# Substitutions in a minibinder against a PRC-barrel protein

The target was a PRC-barrel domain-containing protein from Halorubraceae.

Target sequence: MVAQTRPPETQMVRDFESSDEGKTVVTADGDEVGTIEQIDKNMAHVKPKGSLSRSVRRRLGWAEKDQDMYEITHSRVAQISDDEVHLRE

Starting minibinder: SEEIAAIRALLRLMAESDMPVYYKMRILRQGYRSKSREVRRVALEGLARVVAKVEKPRQRRALQVQLNLVKEDFARLDAQ

Structure prediction before any mutation:
């Protein structure tokens, strides 16, 4: 089986919705990454909060150089709350 | 047992350390995944105490999310 077929709803993170636009993206230890500007299916386009530290960029697999926008796939999300999107890392 | 005493001592030292809580959590998750159910349970109790002492609310919320993932991981190992 290429993908797991049984995740229970409590272990699954729900799909992104347009209502998630505006939420704050935070790392596993609570560092603010930025704000979701646009949802496109399984991708969130994140406007970064200022300059991201090198350690945050490395942890997220992003380019070494600061960018105006970053993309986060749904697979990187640990939880979606009312105000925040929590990353697994 | 010697394993329980060792993890309790490590948890005590980590509680006093300036090391970031997420890093503490990664160390304990990786080091104790393969241990007995009781050792994993003690590790989770210690991590919960560390997370509960985090003062910044955003950081505490984020770390609680991560602690729940460790709990789920250990629960799966317990079922094996």
């Amino acid at each position: 089986m290429v993908a797991q077929t049984r995740p229970p709803e409590t272990q699954m993170v729900r799909d992104f919705e347009s209502s998630d636009e505006g939420k704050t993206v935070v790392t596993a230890d609570g560092d603010e990454v930025g704000t979701i500007e646009q949802i496109d299916k399984n991708m969130a386009h994140v406007k970064p909060k200022g300059s991201l530290s090198r350690s945050v960029r490395r942890r997220l697999g992003w380019a070494e150089k600061d960018q105006d926008m970053y993309e986060i796939t749904h697979s990187r999300v640990a939880q979606i709350s009312d105000d925040e999107v929590h990353l697994r890392e | 047992s010697e394993e329980i005493a060792a993890i309790r001592a490590l948890l005590r030292l980590m509680a006093e350390s300036d090391m970031p809580v997420y890093y503490k959590m990664r160390i304990l998750r990786q080091g104790y995944r393969s241990k007995s159910r009781e050792v994993r349970r003690v590790a989770l109790e210690g991590l919960a105490r560390v997370v509960a002492k985090v003062e910044k609310p955003r950081q505490r919320r984020a770390l609680q999310v991560q602690l729940n993932l460790v709990k789920e991981d250990f629960a799966r190992l317990d079922a094996q």

Every structure and binding outcome here was computed, and none was measured.

## 1. R58P and Q66R

Both substitutions fell in binder helix 4. Arg58 lay against target Val26 and formed salt bridges with Glu32 and Glu84, while Gln66 touched target Ala28 and hydrogen-bonded to the Leu87 backbone. What the pair produced was far weaker predicted binding than the starting design, which remained the current lead. No reliable pose emerged. Proline removed a charge and arginine may have disrupted the hydrogen bond, but their effects could not be separated.

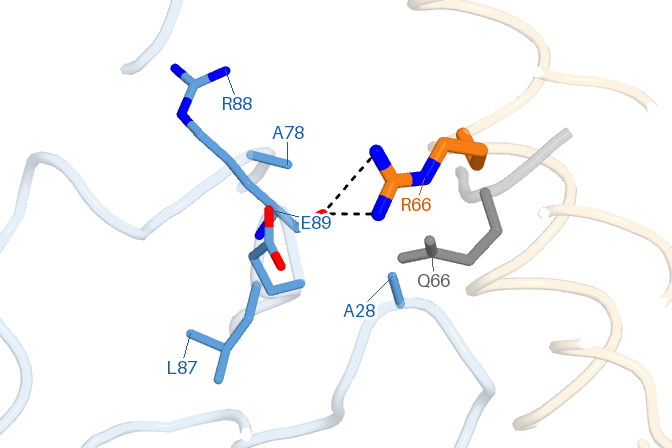
Q66R near target Ala28 and Leu87, with the old side chain gray, the new one orange and target residues blue. Only one of the repeated predictions is pictured each time, with dashes for its possible hydrogen bonds; the text counts only contacts that most of the models share.

## 2. Y22M and L63F

Tyr22, in binder helix 2, rested on the target loop residues Ala28 and Asp29, and Leu63 reached Asp29 from helix 4. Carrying both substitutions, the binder formed a stronger predicted interaction and became the current lead. Met22 and Phe63 kept the same partners, so a better fit around the loop seemed plausible, though neither could be credited alone.

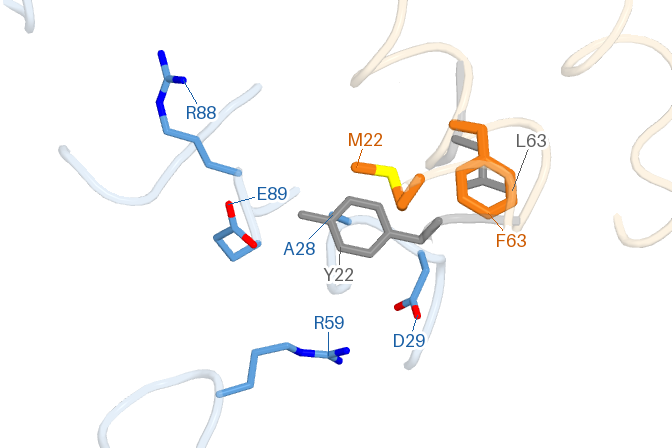
Y22M and L63F beside target Ala28 and Asp29.

## 3. A62R

Ala62, in binder helix 4, lightly brushed target His86 and the stretch from Val26 to Gly30. For the A62R candidate, predicted affinity fell sharply relative to the current lead. The binder could not be placed with confidence, probably because a site so closely surrounded had no room for arginine.

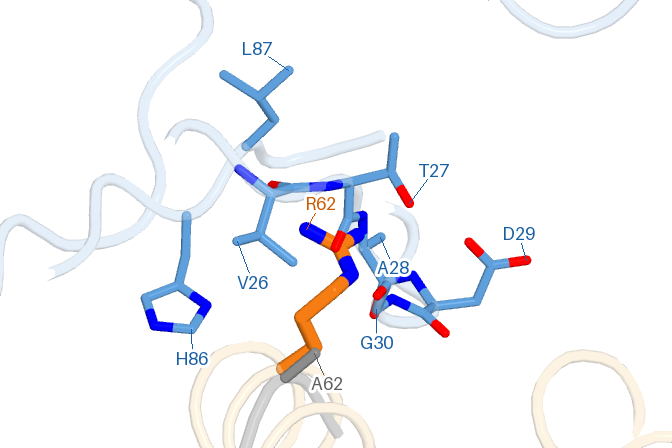
A62R overlaid on the earlier pose, with target Val26 to Gly30 and His86.

## 4. A62D

Here the binder's Ala62, tucked beside the target loop, became aspartate. The substitution severely compromised predicted affinity and left no dependable pose. A carboxylate could have been repelled by target Asp29, but since both charges had fared badly, crowding or the cost of burying a charge was the simpler reading.

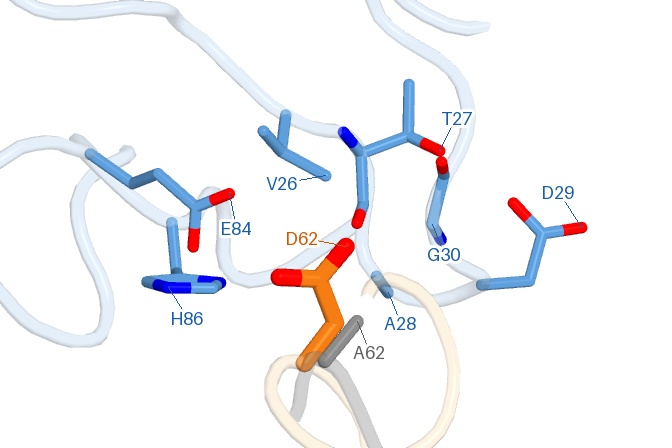
A62D overlaid on the earlier pose, near target Asp29, Glu84 and His86.

## 5. A62D and Q66M

This candidate combined aspartate at the loop-facing position 62 with methionine in place of binder Gln66, the partner of target Ala28 and Leu87. What came out was far weaker modelled binding, with no trustworthy pose. Methionine could not make glutamine's hydrogen bond, although A62D alone had already been enough for a large loss.

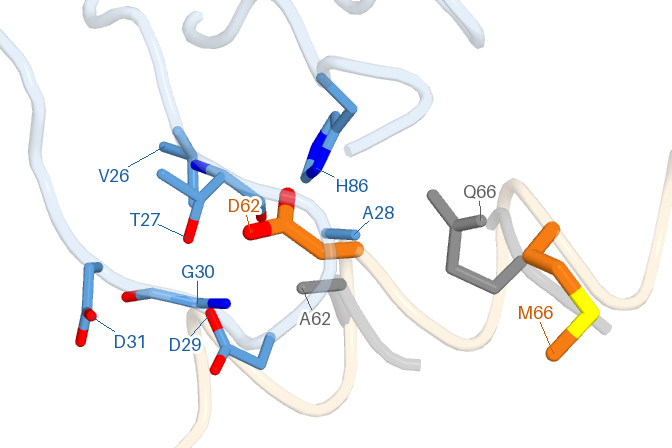
A62D and Q66M overlaid on the earlier pose, with target Val26 to Asp31 and His86.

## 6. M19N and R58E

Met19 sat in a binder loop without lasting target contact, whereas Arg58 touched target Val26 and Gly30 and paired with Glu32. Carrying M19N and R58E, the binder was predicted to hold the target far more weakly than the current lead did. Asn19 made no stable contact either, and Glu58 only grazed Gly30. Charge reversal beside an acidic patch was the likelier cause, though it was not tested alone.

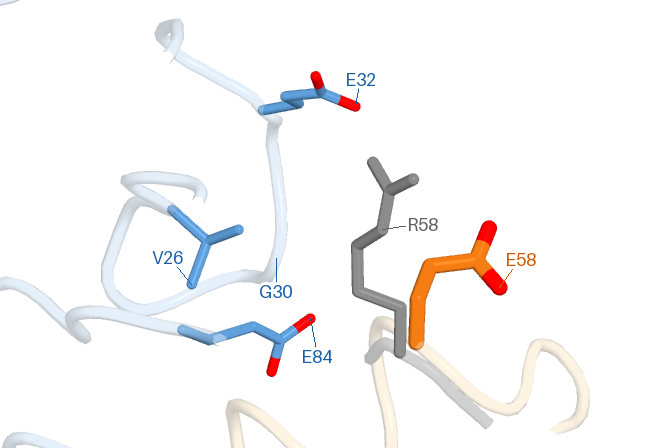
R58E with target Val26, Gly30, Glu32 and Glu84.

## 7. Q66N

This substitution kept the amide of binder Gln66, which reached past target Ala28 to the Leu87 backbone, but shortened the side chain by one methylene. For this candidate, computed affinity dropped steeply, and the pose was uncertain. Glutamine's reach apparently mattered along with its chemistry, since a strand backbone can do little to meet a shorter partner.

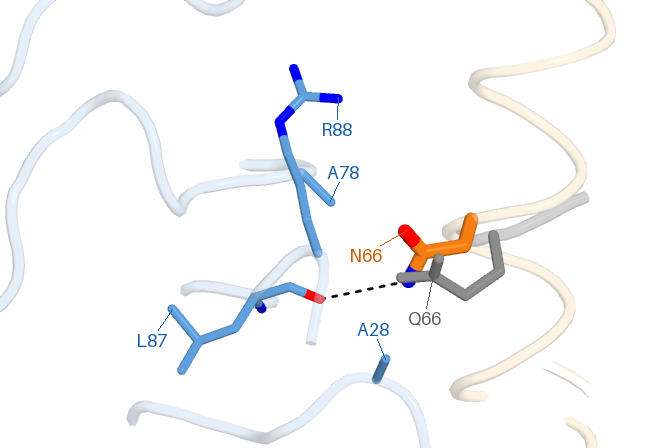
Q66N near target Ala28 and Leu87.

## 8. M22F

Binder Met22, lying against target Ala28 and Asp29, was replaced by phenylalanine. M22F reduced predicted affinity, and the new ring held no consistent contact with the target. A rigid aromatic group may have followed the loop's contour less well than flexible methionine.

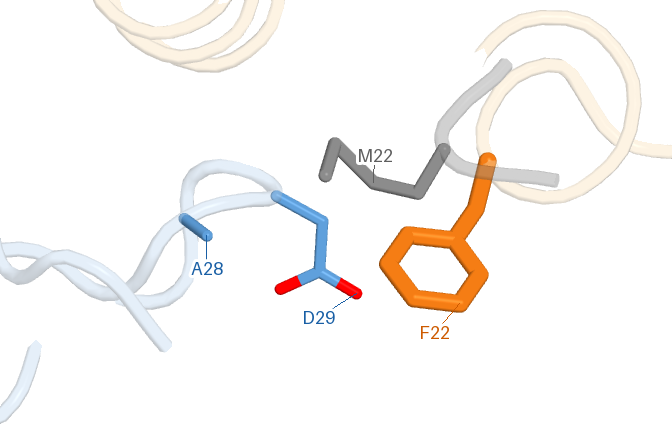
M22F beside target Ala28 and Asp29.

## 9. R61N and E72T

In binder helix 4, Arg61 formed a salt bridge with target Glu84, and Glu72 skimmed Gln11. The two substitutions produced weaker predicted binding. Asn61 only brushed target His86, as Thr72 did Thr10. Binder Ala62 settled onto target Asp29, while Arg58 lost its packing against Val26. The missing salt bridge was a reasonable suspect, but the paired change left that open.

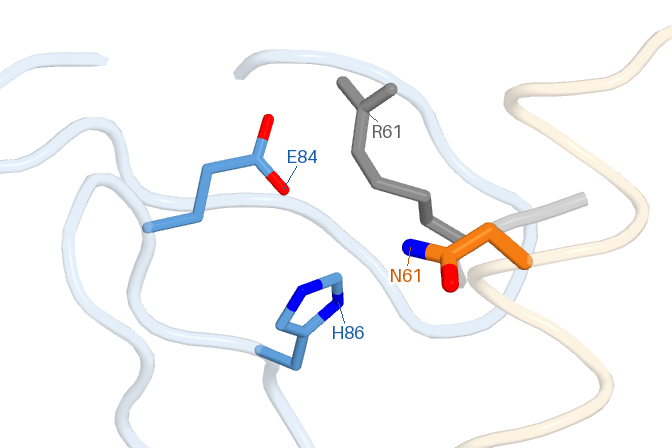
R61N with target Glu84 and His86.

## 10. V65S

Val65, in binder helix 4, nestled against the target strand residues Ala78, Gln79 and His86. With serine there, the modelled interaction was far weaker than that of the current lead, and no convincing pose was found. The small hydroxyl side chain presumably could not replace valine's nonpolar packing.

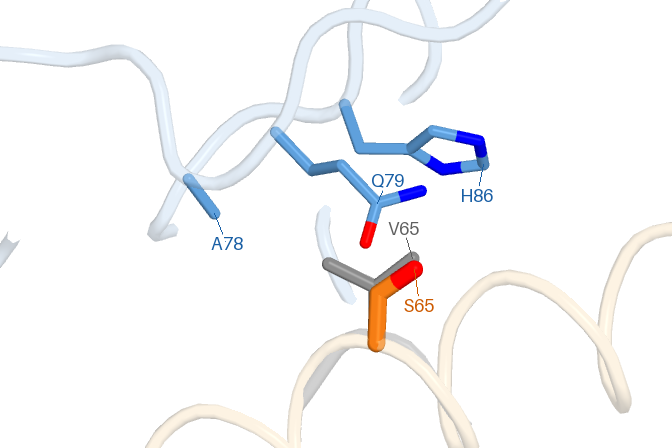
V65S overlaid on the earlier pose, with target Ala78, Gln79 and His86.

## 11. M22L

Leucine replaced binder Met22 against target Ala28 and Asp29. For the M22L candidate, predicted affinity rose, and it became the current lead, retaining Phe63. Leu22 kept both contacts, and binder Gln59 gained a hydrogen bond to the target Asp29 backbone. A compact, branched aliphatic group may have seated the binder on the loop better than methionine or an aromatic ring.

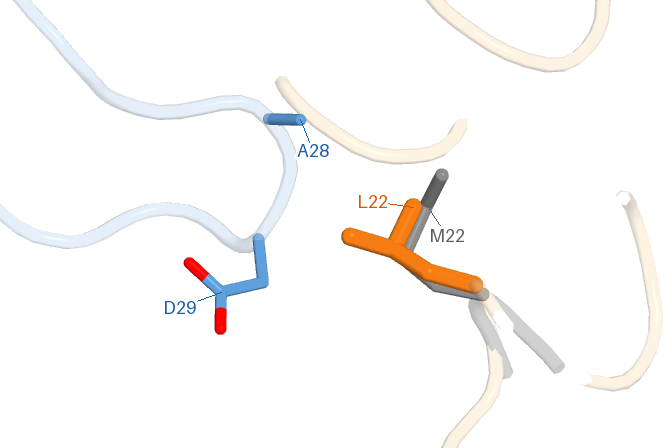
M22L beside target Ala28 and Asp29.

## 12. V65M

In the current lead, binder Val65 contacted target Gln79 and His86, and methionine offered a longer nonpolar chain there. V65M greatly diminished expected affinity, leaving the binder without a well-defined pose. Taken with serine, this suggested that the site depended on shape as well as hydrophobicity.

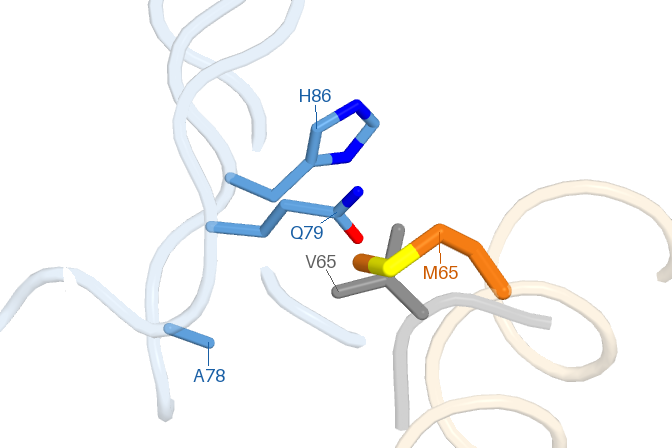
V65M with target Ala78, Gln79 and His86.

## 13. F63L and V65H

Binder Phe63, on target Asp29, reverted to leucine, and Val65, on Gln79 and His86, became histidine. What these changes produced was far weaker predicted binding, with no reliable placement. The earlier sensitivity of position 65 pointed toward histidine, though the reversion could also have contributed.

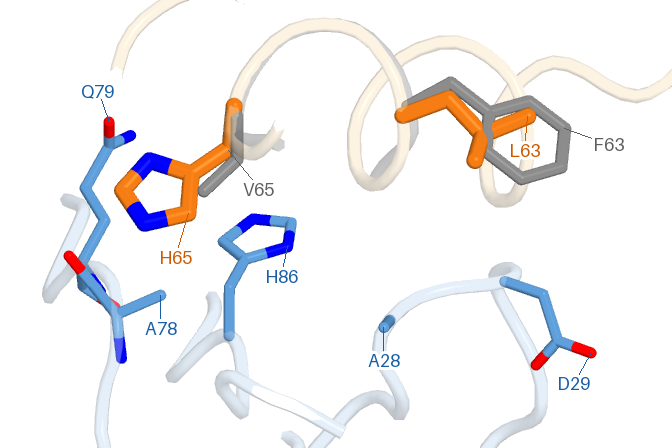
F63L and V65H overlaid on the earlier pose, with target Asp29, Gln79 and His86.

## 14. R61M and E72Y

Binder Arg61 paired with target Glu84, while Glu72 had no persistent partner in the current lead. Carrying R61M and E72Y, the binder formed a much weaker computed interaction. Met61 made no steady contact, and Tyr72 lay on target Met12. Binder Ala62 and Leu69 gained packing on target Asp29 and Ala78, respectively, but Leu22 lost its packing on Asp29, Arg58 its packing on Val26, and Gln59 its hydrogen bond. Losing the salt bridge may have let the binder shift, although neither substitution was isolated.

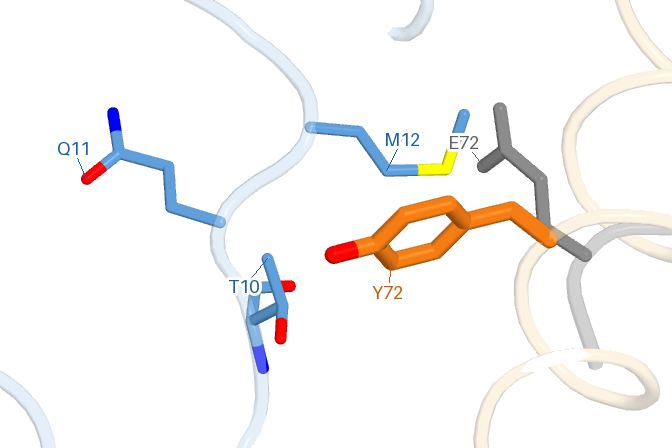
E72Y near target Thr10, Gln11 and Met12.

## 15. V65Y

Tyrosine took the place of binder Val65 against target Gln79 and His86. For this candidate, predicted affinity fell far below that of the current lead. Yet Tyr65 kept both partners, and binder Gln66 and Leu69 gained contact with target Arg88. The contacts did not explain the loss, though it fitted a preference for valine's compact shape.

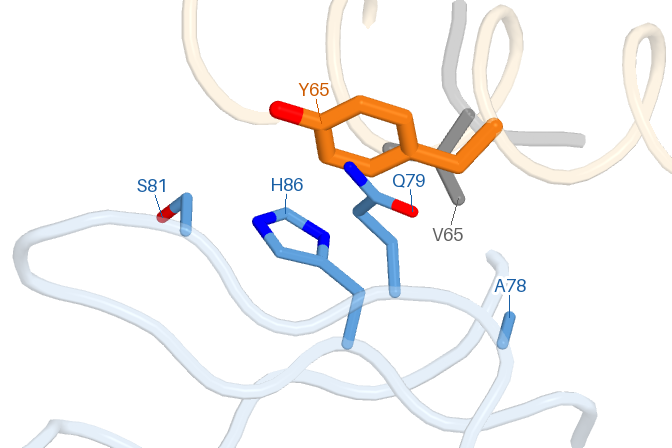
V65Y with target Ala78, Gln79, Ser81 and His86.

## 16. E72W

Binder Glu72, which lacked a stable target contact, became tryptophan. E72W left predicted affinity about level, and the current lead was kept. Trp72 lay against target Pro8 and Gln11, and binder Val65 picked up Ala78. Extra contact at this edge of the interface seemed to bring little net benefit.

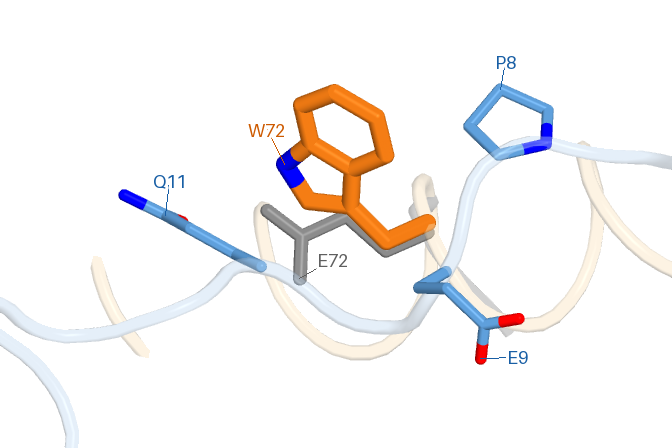
E72W near target Pro8, Glu9 and Gln11, with the old binder overlaid on the new pose.

## The final design and what the target favored

The best design was candidate 11, which differed from the start by Y22L and L63F and was predicted to bind far better.

Final sequence: SEEIAAIRALLRLMAESDMPVLYKMRILRQGYRSKSREVRRVALEGLARVVAKVEKPRQRRAFQVQLNLVKEDFARLDAQ

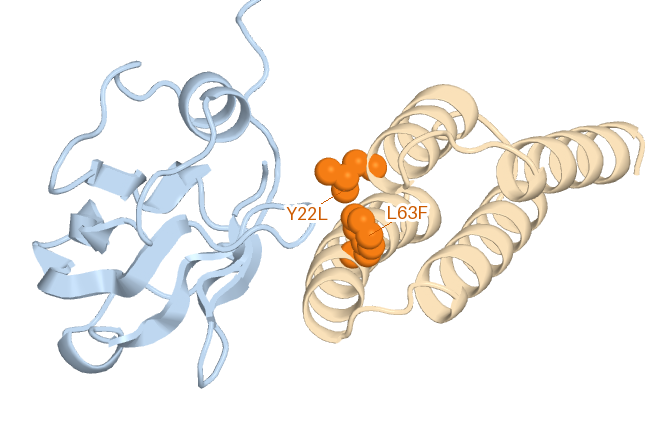
The final complex, with the target pale blue, the binder pale orange and side chains changed from the start as orange spheres.

The predictions favored nonpolar packing around the target's Ala28 and Asp29. Leucine was the best residue tried at binder position 22, accompanied by Phe63, whose own contribution was never isolated. Binder Gln59 and Gln66 supplied hydrogen bonds to the target backbone at Asp29 and Leu87, and position 66 appeared to need glutamine's full length. Arginines at binder positions 58 and 61 complemented target Glu32 and Glu84, and every candidate that removed either scored worse, though always alongside another substitution.

Where helix 4 approached the target closely, the models preferred small alanine at 62 and compact, nonpolar valine at 65. They disfavored charged residues at 62, polar or larger ones at 65, and phenylalanine at 22, and they gave no clear reward for added bulk at 72.